User: The target is a DUF4440 domain-containing protein: MSTTHPDDAEIRSVYAEYLAGWNARSGARISAVLTDDGDVIGFDGSAAHGRLQIAADMRRLFADHQTPAYVGVVRSVRTVAEDVAVVHAVAGMVDVGSDRLDPALHAVHTAVVVKDGRRWKISVLTATPARYHGRPAAVAALTAELEAAR

The starting minibinder is: MSEEEKYEELKEELFRFLRRLGQLSEEEIEKEIREIFKDLKSARKFFDRLIEKNKGNPERVKDLESLFEAIKKENYPVMKFLGWKILMSFFAE

Structure prediction before any mutation:
């Protein structure tokens, strides 16, 4: 049997829905794809913990600040167990008032997703900056990949 | 100390704070902001100068102004988000 999970499409769509929730500036949509104890971990090791707290923080953020929009591409889904998968994706952002991706905001996303009852949800999402120091061709290639997915 | 030296010292303190901001409680954030700037008038003066030095980058200018407003309103989720975004902008140069 292939290493592709039978629920591969659903697993990919959970990650896509997280980004869509951010782009809709909807704390409710973001929280709907997180486990109750889910974590979102930033580039500096800081963590936002808990579905309800993350939703509250997002609502405060979205109420008071315009936010850049995500573009994401899932590169792989790796099966860890029947009810656990890892999503590897790349993401970039288009700032408010711009029509172009900002390479400074490029990141690699790793999401641990788990089957929570009948639905897959994100248990951990971590973002690693995709800086590619001294490698402008790699930055340009990533930007082109993300632009193609717009 | 010259005005330029005071500015550079505050800039270093601000960026050190921004690197830690996501790991700080709201009480710790309030304390560190007061230690860096003393009051909002001092923060406004510093941010005016920082923004002027970055006027060639309109998106950074908007983020810096928004960061100052978040500090004034004690909007910690916005501070944490903007802190990350501003740091990434500077490190990409």
């Amino acid at each position: 049997m292939s290493t592709t999970h039978p629920d591969d499409a659903e697993i990919r769509s959970v990650y896509a829905e997280y980004l869509a929730g951010w782009n809709a500036r909807s704390g409710a949509r973001i929280s709907a794809v997180l486990t109750d104890d889910g974590d979102v971990i930033g580039f500096d090791g800081s963590a936002a913990h808990g579905r309800l707290q993350i939703a509250a923080d997002m609502r405060r953020l979205f109420a008071d600040h315009q936010t850049p929009a995500y573009v994401g591409v899932v590169r792989s889904v790796r099966t860890v167990a029947e009810d656990v998968a890892v999503v590897h994706a790349v993401a970039g952002m288009v700032d408010v008032g711009s029509d172009r991706l900002d390479p400074a905001l490029h990141a690699v996303h790793t999401a641990v997703v788990v089957k929570d009852g009948r639905r897959w949800k994100i248990s951990v999402l971590t973002a690693t900056p995709a800086r590619y120091h001294g490698r402008p061709a790699a930055v340009a290639a990533l930007t082109a990949e993300l632009e193609a997915a717009r | 100390m010259s005005e330029e030296e005071k500015y550079e010292e505050l800039k270093e303190e601000l960026f050190r704070f921004l690197r830690r901001l996501g790991q700080l409680s709201e009480e710790e954030i309030e304390k560190e902001i007061r230690e860096i700037f003393k009051d909002l008038k001092s923060a406004r003066k510093f941010f005016d100068r920082l923004i002027e030095k970055n006027k060639g980058n309109p998106e950074r200018v908007k983020d810096l102004e928004s960061l100052f407003e978040a500090i004034k309103k004690e909007n910690y989720p916005v501070m944490k988000f903007l802190g990350w975004k501003i740091l990434m902008s500077f490190f990409a140069e």

All structures and binding effects here are computed, not measured.

The binder's F91 rests against the target's R131 and hydrogen-bonds to it through the backbone. Should F91Y be avoided?

Advisor: No, it boosts predicted binding, and this variant becomes the incumbent, the best design so far. Y91 still lies against R131, though without the backbone hydrogen bond. A ring with a polar hydroxyl may suit this charged neighbour better.

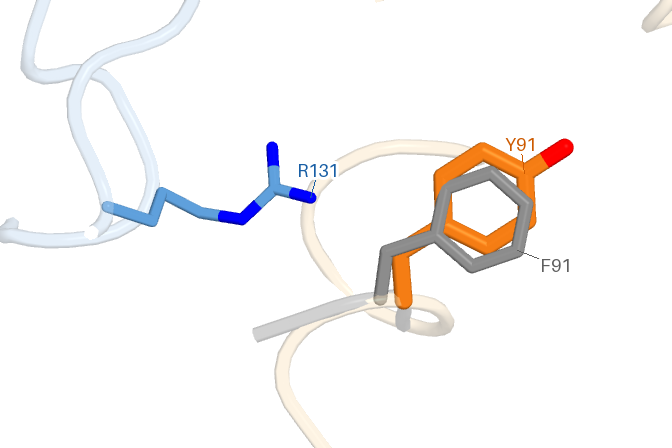
F91Y beside the target's R131, with the old side chain gray, the new one orange and the target blue. The close-ups each come from a single predicted structure, whose polar contacts are dashed; some don't hold up in repeat predictions, and the text doesn't count them.

User: The binder's L82 leans on the target's H65. What happens to binding if we go with L82E?

Advisor: Predicted binding gets much weaker, and no reliable bound arrangement emerges. Glutamate probably replaces a useful nonpolar contact with a charge that is costly to shield from water.

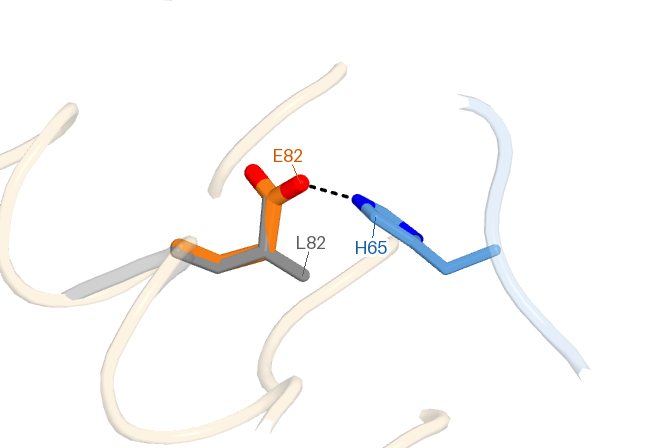
L82E next to the target's H65.

User: The binder's F81 nestles among the target's W22, L61, H65 and P68. With F81R, would the binder hold on more firmly?

Advisor: No, far less firmly in the prediction, which cannot place the binder with confidence. This largely hydrophobic pocket likely offers little to compensate for burying arginine's charge.

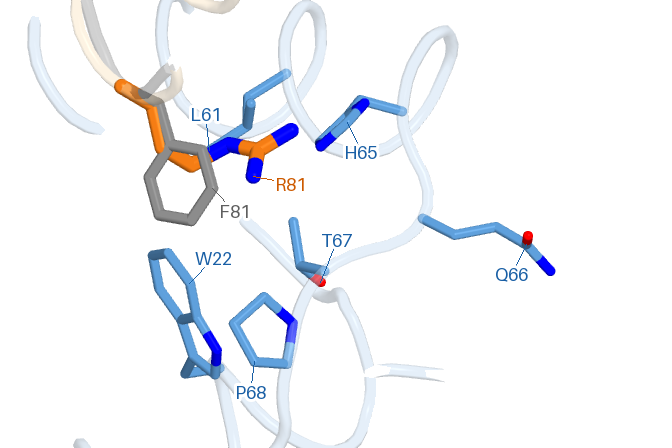
F81R overlaid on the incumbent's pose, among target residues including W22, L61, H65 and P68.

User: Should F81K, in that same pocket, be avoided?

Advisor: Yes, computed binding drops sharply, again without a dependable pose. Lysine has a hydrocarbon stem, but it ends in a charge and lacks the flat ring that seems to fit here.

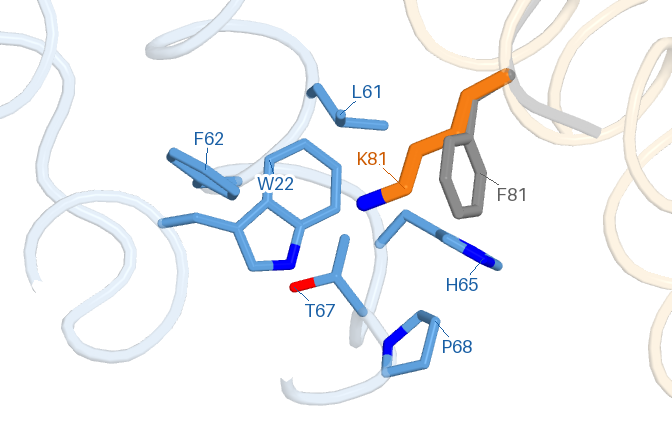
F81K superimposed on the incumbent's pose, near the target's W22, L61, H65 and P68.

User: In the binder's first helix, Q23 hydrogen-bonds to the backbone of the target's D44 and touches its S46. What happens with Q23R?

Advisor: Modelled binding becomes far weaker, and the binder's placement is uncertain. Arginine can donate hydrogen bonds too, but it may be too long to reproduce glutamine's geometry.

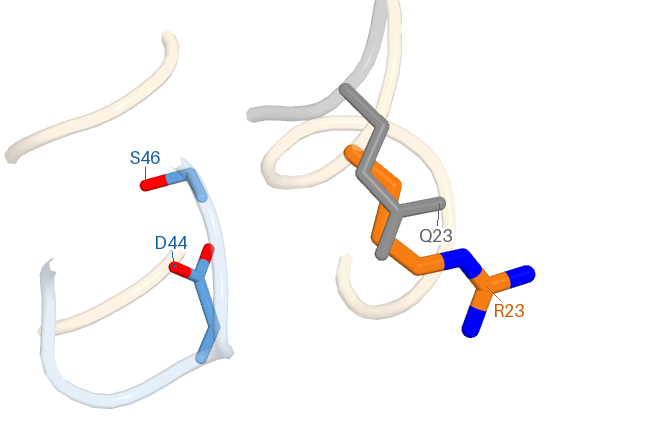
Q23R beside the target's D44 and S46.

User: P77, early in the binder's fifth helix, sits against the target's R60. Would P77W give a firmer hold?

Advisor: No, a much looser one is predicted, with no trustworthy structure of the complex. Tryptophan may be too bulky where compact proline lets the helix approach the target closely.

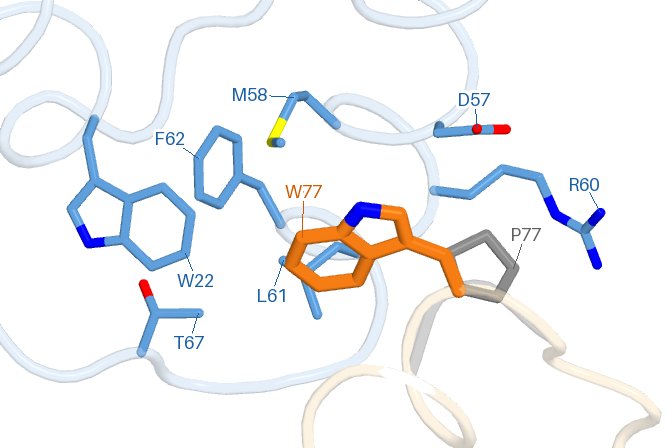
P77W laid onto the incumbent's pose, with target residues including D57, R60 and L61.

User: Back at the binder's L82, which contacts the target's H65, should L82F be avoided?

Advisor: Not necessarily; it is predicted to be neutral, so the incumbent keeps leucine. F82 still meets H65. The binder's E59 gains contact with the target's D95, while its N75 and F81 lose packing against the target's D64 and H65, respectively. Taken with L82E, this suggests that nonpolar character matters more here than exact shape.

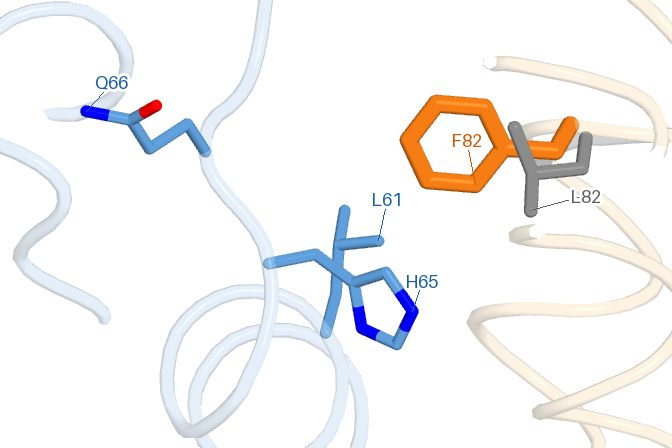
L82F with the target's L61, H65 and Q66.

User: What if we go with Q23Y, replacing the glutamine that bonds to the target's D44 backbone?

Advisor: Expected binding falls steeply, and no clear pose emerges. Both arginine and tyrosine are larger than glutamine, so this spot may need a modestly sized, precisely placed hydrogen-bonding group.

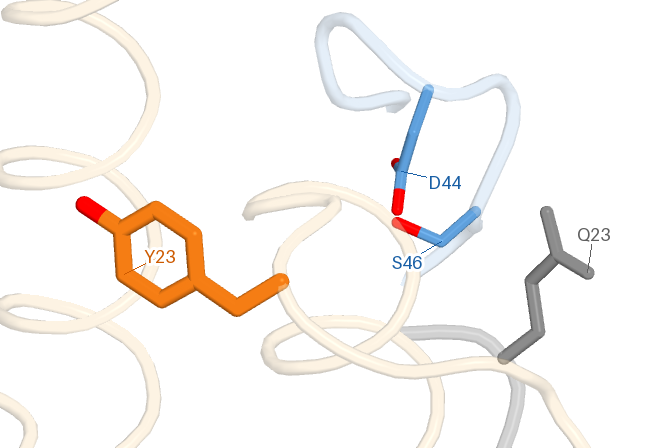
Q23Y overlaid on the incumbent's pose, near the target's D44 and S46.

User: The binder's L87 only grazes the target's F43. Would L87V make it hold more firmly?

Advisor: No, less firmly, according to the prediction. V87 makes no consistent target contact, and the binder's M88 loses its contact with the target's L105. Valine is shorter and less suited to helices, either of which could loosen this patch.

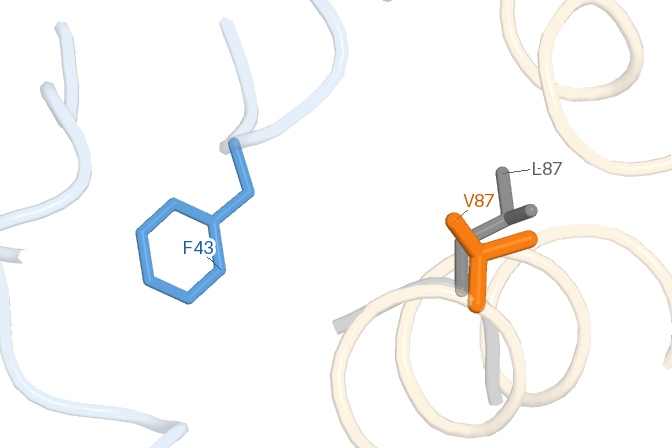
L87V near the target's F43.

User: The binder's A92 touches the target's A104. Should A92L be avoided?

Advisor: Not necessarily; computed binding is about the same, and alanine stays. L92 reaches the target's P103 as well as A104, and the binder's N75 and P77 gain contacts with the target's R60 backbone and L61, respectively. Its M88 parts from the target's L105, however, so gains and losses may cancel.

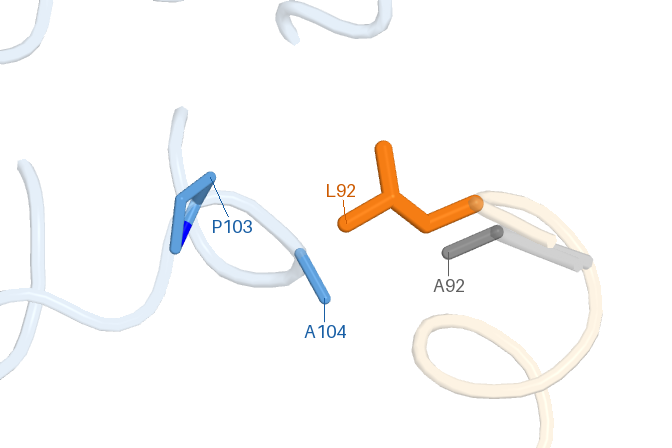
A92L beside the target's P103 and A104.

User: S66, in the binder's fourth helix, brushes the target's H65. What does S66T do to binding?

Advisor: It gets much weaker in the prediction, which leaves the pose unresolved. So light a contact does not explain so large an effect, though threonine's extra methyl might disturb the binder's own packing.

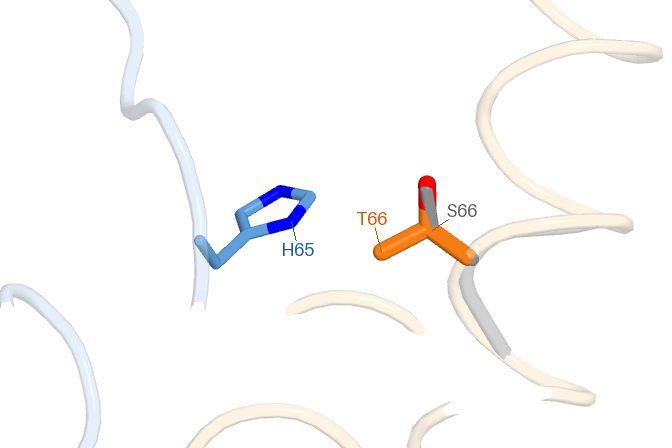
S66T superimposed on the incumbent's pose, beside the target's H65.

User: Would the binder grip more firmly with F81A, which removes the ring lying among the target's W22, L61, H65 and P68?

Advisor: No, the predicted grip is far weaker, with no convincing bound structure. Alanine adds no charge yet fares badly, like arginine and lysine, suggesting that the pocket needs filling with a large hydrophobic group.

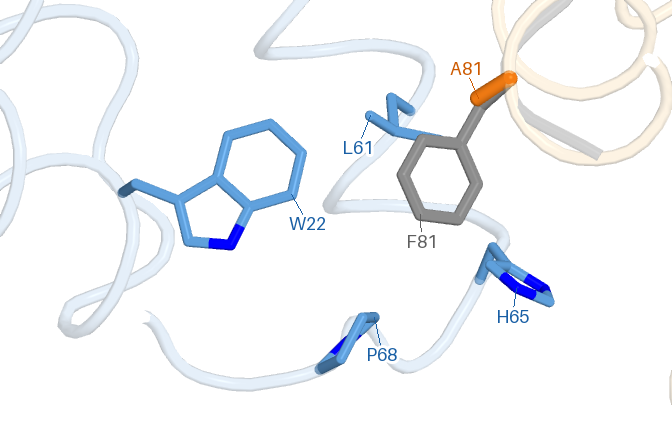
F81A laid onto the incumbent's pose, among the target's W22, L61, H65 and P68.

User: E59, in the binder's fourth helix, lies near the target's D95 and D102, which share its negative charge. Should E59R be avoided?

Advisor: No, it raises predicted binding and joins F91Y in the incumbent. R59 only skims the target's D95 and S98 in this variant, and the binder's N75 loses packing against the target's D64. The benefit is probably electrostatic, since replacing repulsion with attraction does not require tight contact.

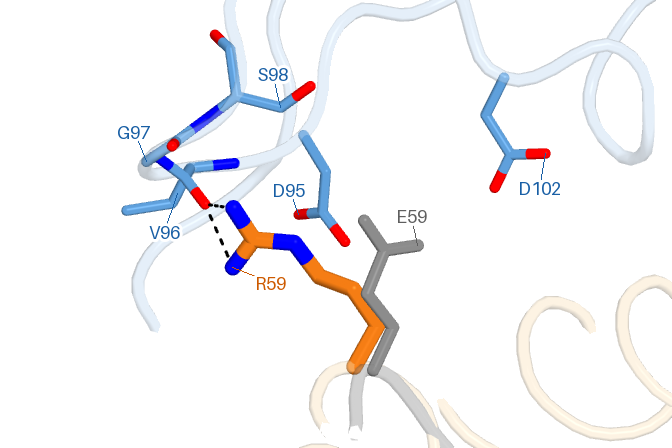
E59R near target residues including D95, S98 and D102.

User: The binder's V78 sits against the target's L61 and H65. What happens if we go with V78R?

Advisor: Modelled binding gets far weaker. R78 keeps the H65 contact and hydrogen-bonds to the target's D64 backbone, but leaves L61. The binder also loses hydrogen bonds from its Q23 and N75 to the target's D44 and D64, respectively. The new bond apparently cannot repay that disruption.

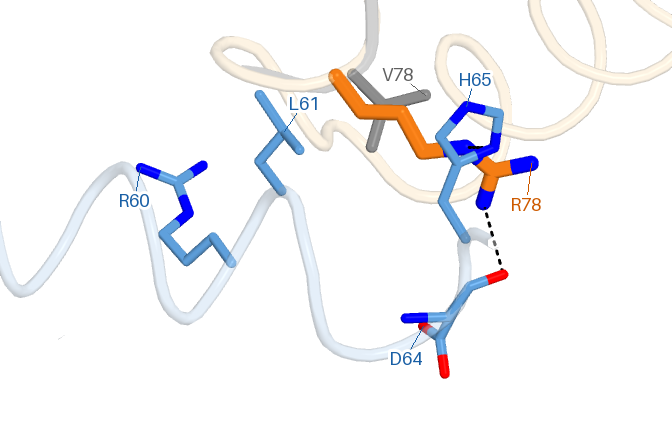
V78R with the target's R60, L61, D64 and H65.

User: Would V78I, at that same contact with the target's L61 and H65, hold more firmly?

Advisor: No, it is expected to hold less firmly. I78 retains both neighbours and adds the target's D64, while the binder's E26 comes near the target's like-charged D57. Both replacements are larger than valine, so space may be tight here.

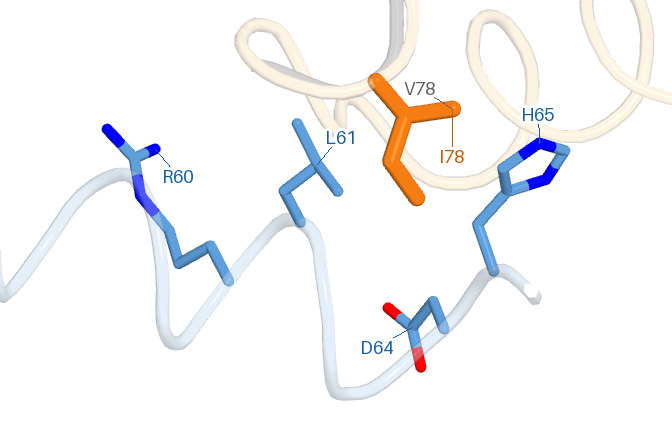
V78I among the target's R60, L61, D64 and H65.

User: The binder's S89 makes glancing contact with the target's A104. Should S89L be avoided?

Advisor: Yes, predicted binding drops. L89 settles against the target's L105, while the binder's M88 leaves L105 and meets the target's R131. The binder's W84 also loses the target's M93. Leucine seems to displace neighbours that are already well seated.

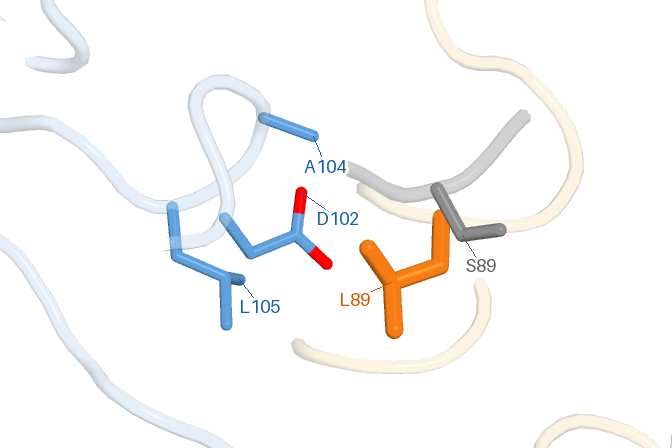
S89L near the target's D102, A104 and L105.

User: E93, at the binder's C-terminus, has no lasting contact with the target. What happens with E93T?

Advisor: Computed binding weakens greatly. T93 has no stable target contact either, and the binder's M88 loses the target's L105. That same loss accompanies the neutral A92L, so the contacts do not explain this result.

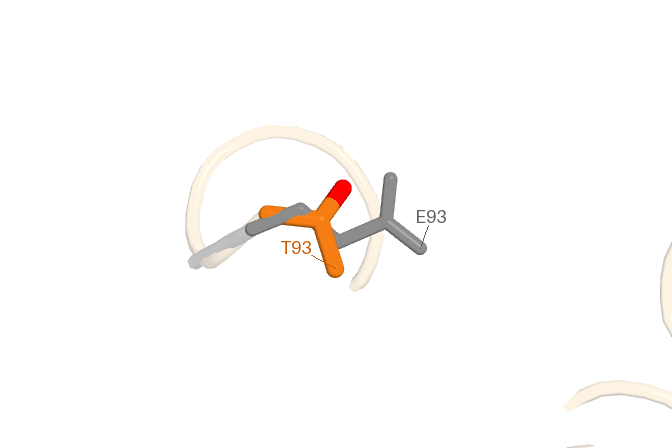
E93T, with no target residue close enough to be drawn.

User: R19, in the binder's first helix, lightly touches the target's D44. With R19H, would the binder hold on more firmly?

Advisor: Yes, more firmly in the prediction, and the change enters the incumbent. H19 lies against the target's F43, and the binder's N75 gains a hydrogen bond to the target's R60 backbone. The contact between rings and the added bond may outweigh the binder's E26 approaching the target's acidic D57.

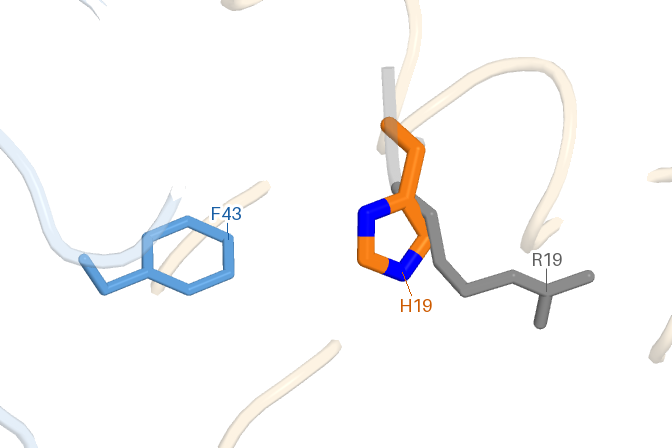
R19H beside the target's F43.

User: Which variant ranks best overall?

Advisor: R19H/E59R/F91Y, which has a confidently modelled interface and far better predicted binding than the starting design. Its sequence is: MSEEEKYEELKEELFRFLHRLGQLSEEEIEKEIREIFKDLKSARKFFDRLIEKNKGNPRRVKDLESLFEAIKKENYPVMKFLGWKILMSFYAE

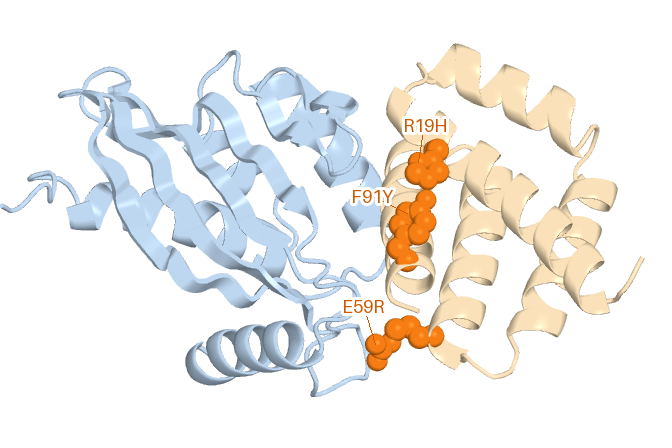
The whole final complex, with the target pale blue, the binder pale orange and the side chains changed by R19H/E59R/F91Y as orange spheres.

User: What does this target want from a binder?

Advisor: The predictions favor a hydrophobic face on the binder's fifth helix. F81 fills the pocket formed by the target's W22, L61, H65 and P68, flanked by compact P77 and V78 and by leucine or phenylalanine at position 82. Further along, the binder's W84, L87 and M88 together cover the target's F43, M93, L105 and P129, and tyrosine is preferred to phenylalanine at position 91, against the target's R131.

Around that face, they favor complementary charges and well-placed hydrogen bonds. In the final model, the binder's R59 forms salt bridges with the target's D95 and D102, its K85 with D95, and its E26 with the target's R60. The binder's Q23 hydrogen-bonds to the target's D44, and its N75 to the target's D64 and R60 backbone, while its H19 adds a ring against the target's F43.

They argue against charge or a small side chain at binder position 81, glutamate at 82, and extra bulk at 23, 77, 78 or 89. L87, S66 and E93 are also best kept, despite making little or no contact with the target.